Biochemist: The target is a bacterial DUF2283 domain-containing protein: MKVVKMFYDQEGDILEVRFAAGKEGKRTGIGLNEDVTLFCDCDYSEIQGLTILAYSKLVALPPQSLSELEEAPCEVKEKVRKLLQGERLQPFLSLENDGLRLHDVRVTQLASA

The starting design is an 86-residue minibinder: SLPTRRLREANIALARARRIPGLSLDDPDRAVEIAGARAWYDRREAVFIVRAPPGTTLAEALAIAARLLRRYGFDLRDFDLEIIEN

This is the structural model for those sequences.
């Protein structure tokens, strides 16, 4: 049984998503930018969570830069980009690319249709 | 999150859940069935729960939940959510 929990703090405009972890151990937080943070295992192989600040604002804006991720070591950036391409995050985040590299993330509206 | 704010939010969410006809409170055996998914509200955890049918993706389960809620004037952000995948 896999459980996904979603919490939206309406006063703070914060979306938090938690995925059931398949791996034991400490989780790590990875800032994509100042508003979007991912959580995964220490090897960056399994997504475990997501926090989006200013959620309703970001849904209405164009794709956001990965300004904090760009400062990470190259091997971390590669693994995190792979997590962003996984199916678990697709309802919430979509990577934009220009055919050469992945460089922006669109924050998607929760299942509005 | 402060305990007083969370209690206020839980009371608002319960009031919303009570406006959904046939939605079971705290009883998954009497859950509403929509498109093969089962839905109910858990008062203890203050969470709207959807159990997806086998083979349903997370995106599909969220769409089912949103469809149910929209029938009654709500969207997914009006509730804390728990999606149970089979």
């Amino acid at each position: 049984m896999k459980v996904v929990k979603m919490f939206y703090d309406q006063e703070g405009d914060i979306l938090e998503v938690r995925f059931a972890a398949g791996k034991e151990g400490k989780r790590t937080g990875i800032g994509l930018n100042e508003d979007v943070t991912l959580f995964c295992d220490c090897d960056y192989s399994e997504i475990q969570g997501l926090t989006i600040l200013a959620y309703s604002k970001l849904v209405a804006l164009p794709p956001q830069s990965l300004s904090e991720l760009e400062e990470a070591p190259c091997e971390v950036k590669e693994k995190v980009r792979k997590l962003l391409q996984g199916e678990r995050l697709q309802p919430f985040l979509s990577l934009e690319n220009d055919g050469l590299r992945l460089h922006d993330v669109r924050v998607t509206q929760l299942a509005s249709a | 999150s402060l305990p007083t704010r969370r209690l206020r939010e839980a009371n608002i969410a319960l009031a919303r859940a009570r406006r959904i006809p046939g939605l079971s409170l705290d009883d998954p055996d009497r859950a509403v069935e929509i498109a093969g998914a089962r839905a109910w509200y858990d008062r203890r955890e203050a969470v709207f729960i959807v159990r997806a049918p086998p083979g349903t993706t997370l995106a599909e389960a969220l769409a089912i939940a949103a469809r149910l809620l929209r029938r009654y004037g709500f969207d997914l952000r009006d509730f804390d959510l728990e999606i149970i995948e089979n």

Where do they meet?

Structural biologist: Every structure and outcome here is computed rather than measured. Binder residues L81, I83 and E85 form a strand that pairs through backbone hydrogen bonds with target M6, V4 and K2. From the binder's second helix, L58 and L62 cover a hydrophobic patch made of target V4, M6, P91 and F92. Its first helix faces the target's acidic D9 and E11.

Biochemist: Does the binder replacement R70E weaken binding?

Structural biologist: No, predicted binding looks unaffected. R70, in the second helix, hydrogen-bonds to the backbone of target S112 and A113, while glutamate makes no lasting contact. Those bonds seem dispensable. The starting design remains the parent sequence, on which variants are built until one improves on it.

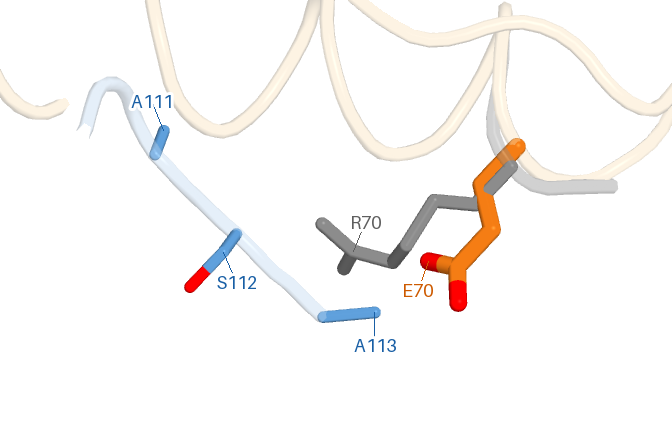
R70E near target A111, S112 and A113, with the old side chain gray, the new one orange and target residues blue. These views use one predicted model apiece and draw its polar contacts as dashes; only those that persist from model to model count as bonds in the text.

Biochemist: If R5Y/L62Y/I84D were built, would it beat the parent sequence?

Structural biologist: Probably not; it is predicted to fall far short. The variant cannot be placed reliably, so its contacts are unknown. It gives up R5's salt bridges to target D9 and E11, may crowd the hydrophobic patch at position 62, and puts a charge where I84 meets target M1. Any of these could hurt.

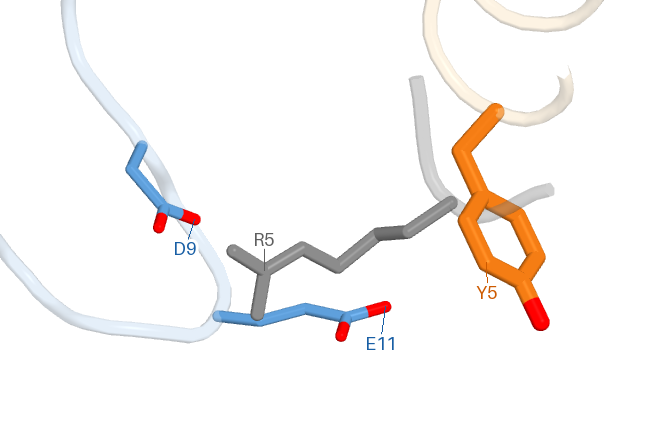
R5Y, overlaid on the parent's pose, near target D9 and E11.

Biochemist: Is binding enhanced by E9K?

Structural biologist: Yes, it is predicted to be, and this becomes the parent sequence. E9, in the first helix, holds a negative charge near target D9. Lysine only grazes target Y8, so the gain probably comes from relieving repulsion.

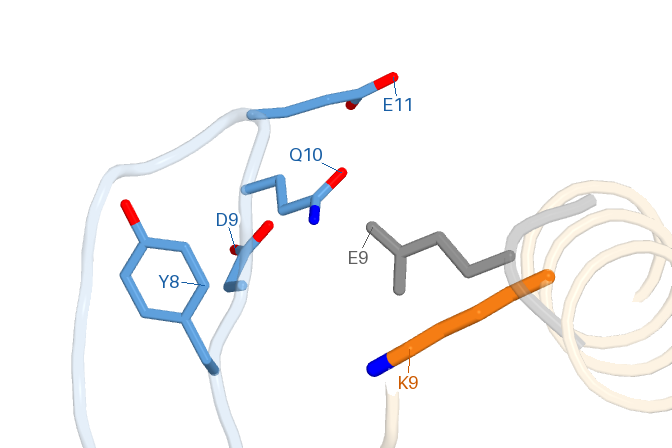
E9K beside target Y8, D9 and E11.

Biochemist: Is A63Q/R70E/E85A enhancing, neutral or detrimental for affinity?

Structural biologist: Strongly detrimental, as modelled. A85 keeps the backbone bond to target K2 but loses the salt bridge to target R88. In the second helix, Q63 brushes target T108 to L110, E70 has no stable partner, and L58 and L62 lose target F92 and M6, respectively. That disturbed packing may be the cost, though no replacement is isolated.

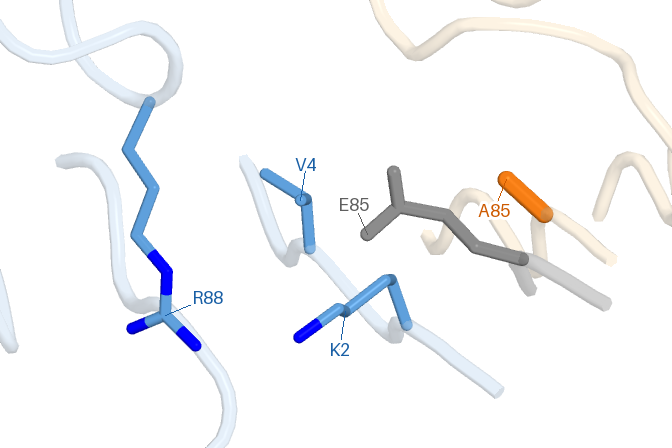
E85A with target K2, V4 and R88.

Biochemist: How does R5Q/L58Y/A63G change affinity?

Structural biologist: It is expected to lower it greatly. Q5 cannot keep the salt bridges to target D9 and E11. The bulkier Y58 reaches target M1, F19 and E87 but leaves F92, and binder L62 comes off target M6. Glycine may also destabilize the second helix.

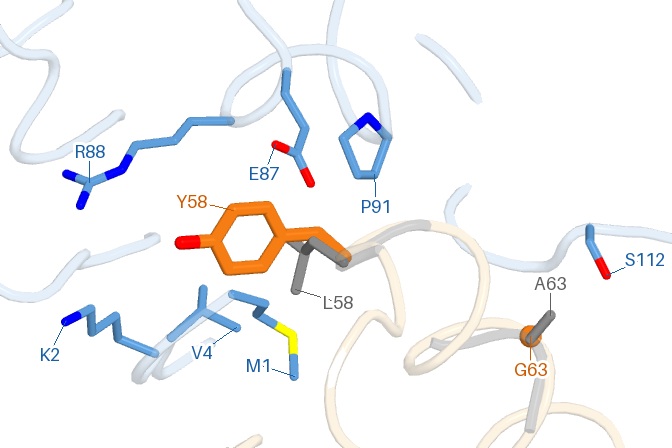
L58Y and A63G with target residues including V4, R88, P91 and S112.

Biochemist: Does E82L/I84V weaken binding?

Structural biologist: Yes, sharply, in the prediction. On the pairing strand, E82 lies against target V3 and K5, whereas leucine keeps only K5, and the shorter V84 hardly reaches target M1. Neighboring E85 also loses its side-chain contacts, suggesting a looser fit along the strand.

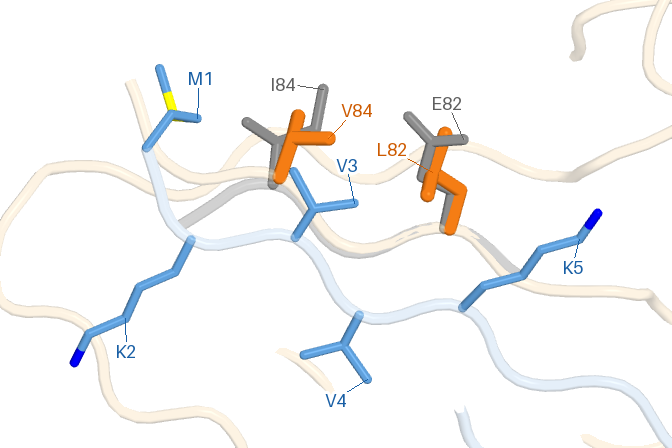
E82L and I84V opposite target M1 through K5.

Biochemist: Would K9Y/L58R/R77I outperform the parent sequence?

Structural biologist: Probably not; predicted binding is far poorer, with no dependable placement. Arginine would bring a charge into the hydrophobic patch that L58 covers, a plausible cause. But K9 and the loop residue R77, which rests on target Y8 and Y55, change too.

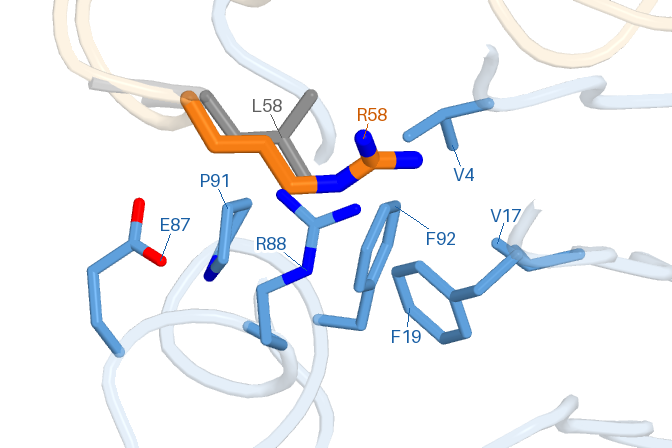
L58R, overlaid on the parent's pose, near target V4, F19, P91 and F92.

Biochemist: Does D75S/I84F enhance binding?

Structural biologist: No, modelled binding is greatly diminished. Loop position 75 loses a faint contact with target S112, while F84 keeps target M1 and adds V3. These contacts don't explain so large a drop.

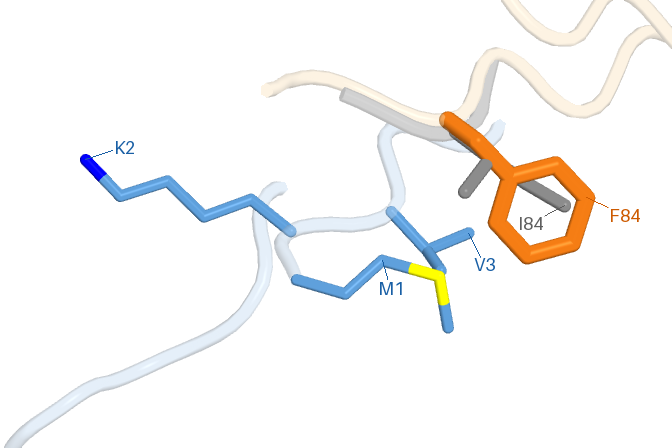
I84F beside target M1, K2 and V3.

Biochemist: How would you classify E85Q?

Structural biologist: Neutral for predicted affinity, so it is not kept. Glutamine preserves the backbone bond to target K2 but gives up packing against it, along with the salt bridge to target R88. That bridge apparently adds little, as is common where water competes for the charges.

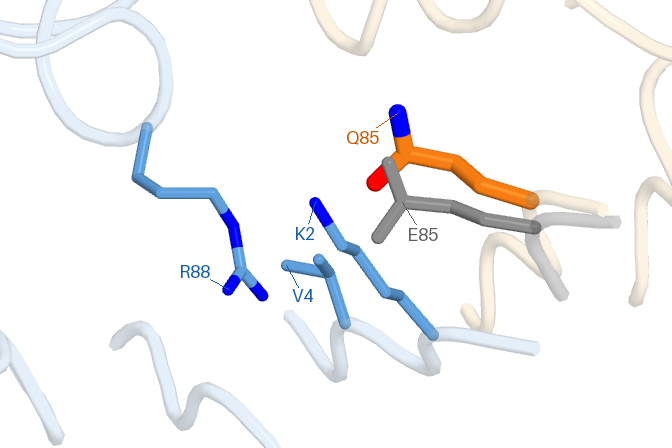
E85Q with target K2, V4 and R88.

Biochemist: What does A35E/E85F do to affinity?

Structural biologist: It is predicted to raise it, and both replacements enter the parent sequence. F85 keeps the backbone bond and lies against target M1 and K2, while binder I84 loses M1 and binder A66 gains target A111. E35 sits in a loop with no persistent target contact, but the credit cannot be divided.

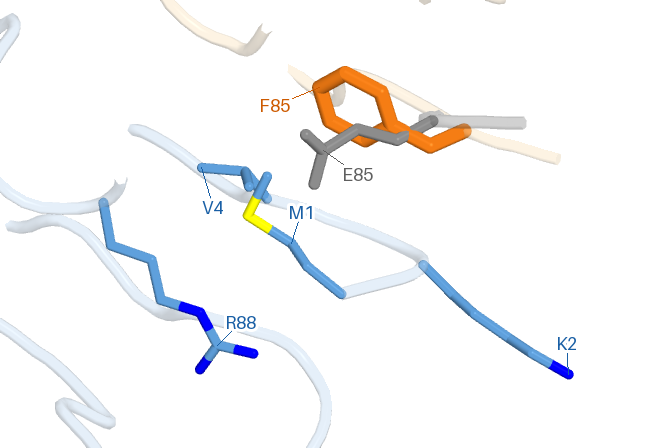
E85F with target M1, K2 and R88.

Biochemist: Does T56A/F85Q weaken binding?

Structural biologist: No, computed binding is about the same, and the parent sequence stands. Loop position 56 stays off the target either way. Q85 loses the ring's packing but holds the backbone bond to target K2, and I84 regains target M1. The ring therefore seems unnecessary.

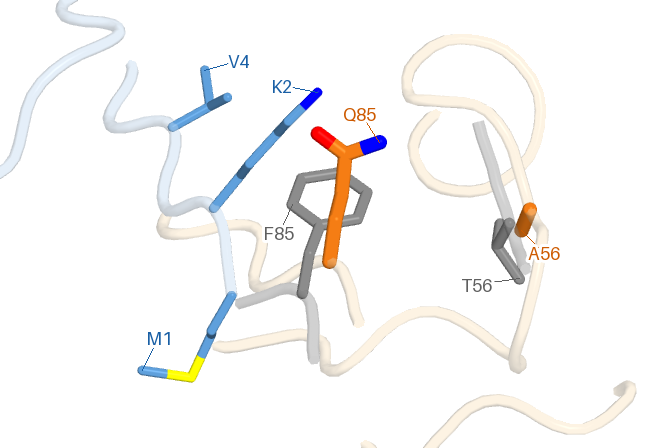
F85Q and T56A, shown with target M1, K2 and V4.

Biochemist: If A63E were built, would it beat the parent sequence?

Structural biologist: Probably not; they are predicted to be even. Alanine and glutamate both merely skim target A111, so this helix position appears peripheral enough to accept a charge.

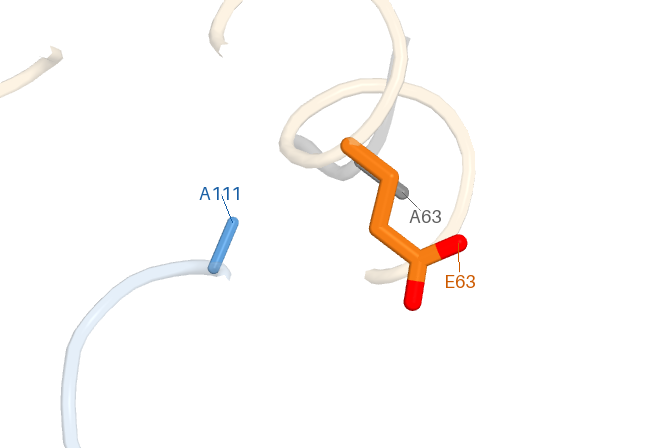
A63E near target A111.

Biochemist: Is binding enhanced by L62I/R77L/F85Q?

Structural biologist: Yes, in the prediction, and all three join the parent sequence. I62 retains target M6, P91 and F92, L77 retains target Y8 and Y55, and both add target L110. Q85 keeps the strand pairing. In the first helix, L2 now meets target D9, and R6 forms a salt bridge with target E16, though near the like-charged R18. Fuller hydrophobic packing around L110 may help, but no replacement is tested alone.

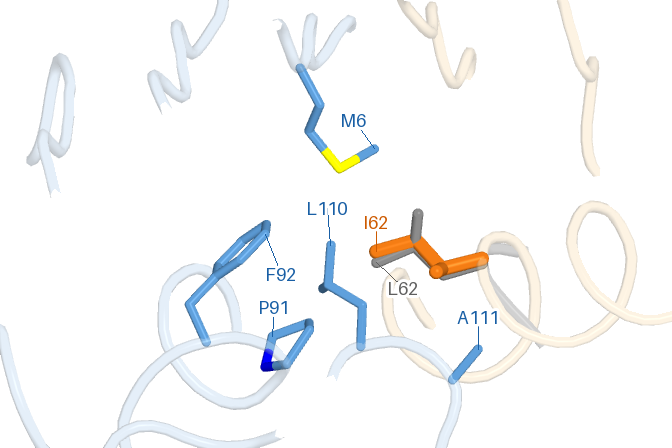
L62I among target M6, P91, F92 and L110.

Biochemist: Is L58A/L77G enhancing, neutral or detrimental?

Structural biologist: Severely detrimental to predicted affinity. L58 contacts target V4, R88 and P91, while alanine scarcely reaches P91. G77 gains a backbone hydrogen bond to target Q10 but abandons Y8, Y55 and L110. The binder shifts, consistent with losing hydrophobic anchoring.

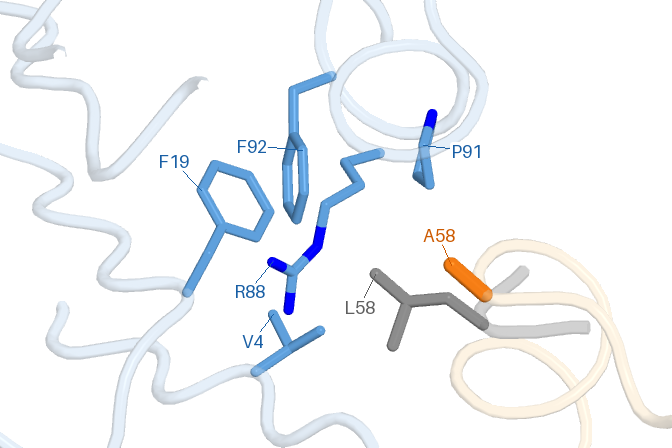
L58A with target V4, R88, P91 and F92.

Biochemist: How does D80M change affinity?

Structural biologist: It lowers the computed affinity. Both side chains, just before the pairing strand, lean on target F7. Farther away, the contacts of binder L2 and R6 with target D9 and E16 disappear, so the cost may be indirect.

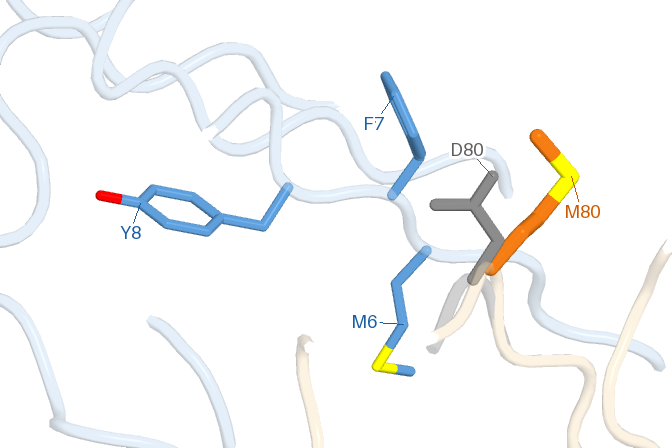
D80M beside target M6, F7 and Y8.

Biochemist: Does L77S/E82M/I84Y weaken binding?

Structural biologist: Yes, a large loss is predicted. S77 keeps target Y8, meets R106 and hydrogen-bonds to Q10, but loses Y55 and L110. M82 retains target V3 and K5, while Y84 adds V3 to its M1 contact. The binder shifts, and its L2 and R6 contacts go. New polar bonds may be poor compensation for leucine's packing, though the strand replacements could contribute.

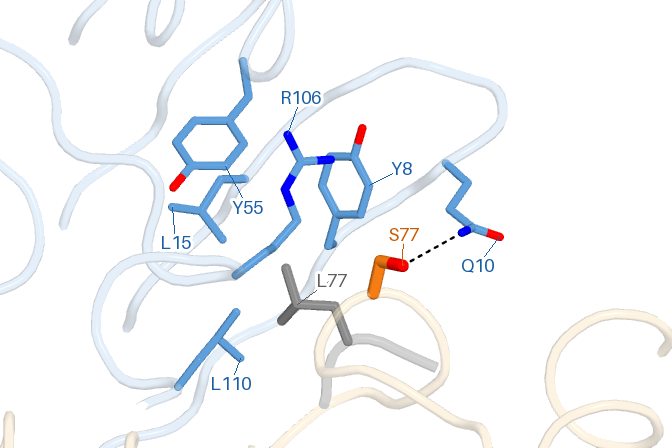
L77S with target Y8, Q10, Y55, R106 and L110.

Biochemist: Would L81N/E82I bind better than the parent sequence?

Structural biologist: Probably not; it is expected to be far weaker. The backbone bond to target M6 passes from binder position 81 to 82, and N81 moves against target F7. The strand seems to slip out of register, perhaps because polar asparagine cannot replace leucine against M6.

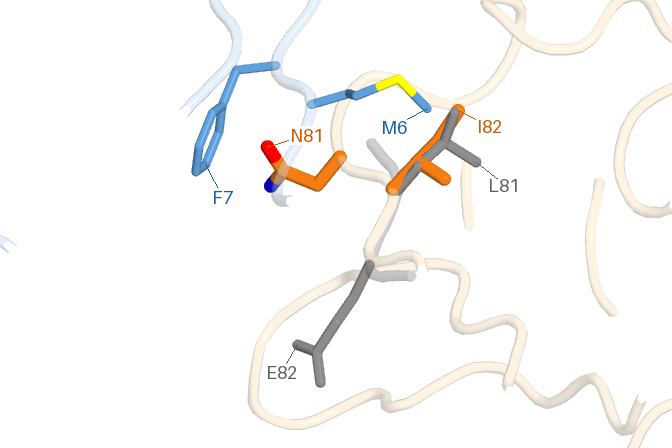
E82I and L81N with target M6 and F7, the old binder overlaid on the new pose.

Biochemist: Does A66M/F79E enhance binding?

Structural biologist: No, predicted binding is much diminished. Helix position 66 touches target A111 either way, and loop position 79 has no consistent target contact, yet the binder's L2 and R6 contacts vanish. F79 might support the binder's own fold, or methionine might be too bulky; the contacts don't settle it.

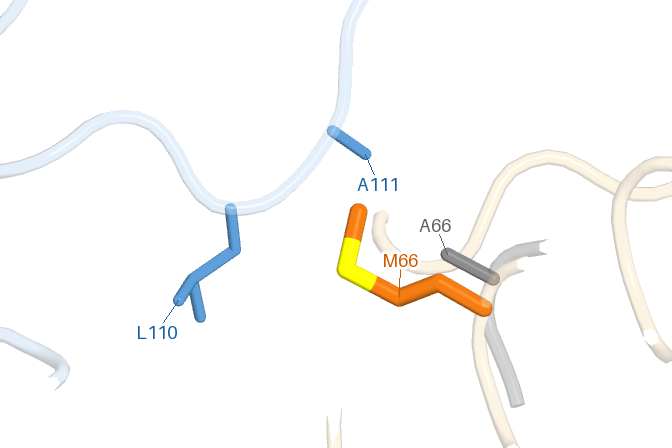
A66M near target L110 and A111.

Biochemist: How would you classify D80E/Q85E?

Structural biologist: Detrimental, as computed. E80 still meets target F7, and E85 adds packing against target K2, but binder R6 loses target E16 and binder I83 loses target M6. Glutamate and glutamine are about even at 85 in an earlier parent sequence, so suspicion falls on the longer side chain at 80.

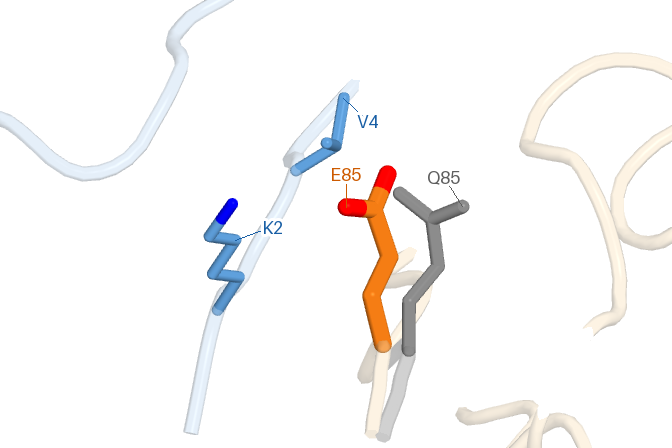
Q85E beside target K2 and V4.

Biochemist: Which design is best overall?

Structural biologist: The one carrying E9K/A35E/L62I/R77L/E85Q, predicted to bind far better than the start, with a confidently modelled interface: SLPTRRLRKANIALARARRIPGLSLDDPDRAVEIEGARAWYDRREAVFIVRAPPGTTLAEAIAIAARLLRRYGFDLLDFDLEIIQN

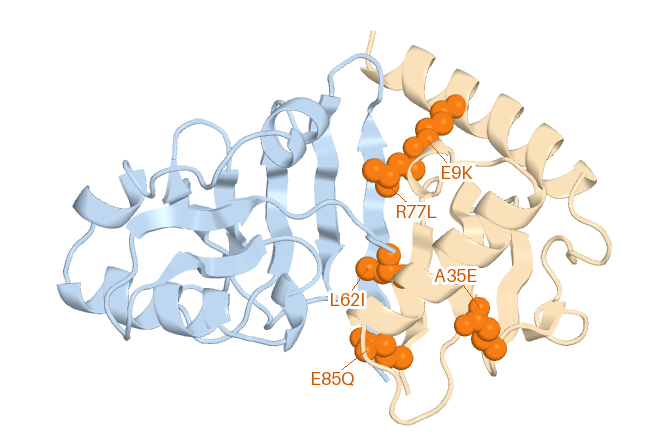
The final complex, with the target pale blue, the binder pale orange and side chains that differ from the start as orange spheres.

Biochemist: So what does this target want from a binder?

Structural biologist: The predictions favor a strand paired in register with target K2, V4 and M6, with hydrophobic L81 and I83 against M6. Binder position 85 accepts several side chains, apparently because its backbone does the work. Aspartate is preferred at 80, and every variant altering E82 or I84 fares much worse, although always alongside other replacements.

They also favor branched aliphatic side chains at binder positions 58, 62 and 77, covering the target's P91 patch and its Y8, Y55 and L110. Variants that shrink these residues, or put tyrosine at 58 or 62 or arginine at 58, all do poorly, again in combination. On the first helix, they favor positive residues at 5, 6, 8 and 9, facing the target's D9, E11 and E16, and disfavor an acidic side chain at 9.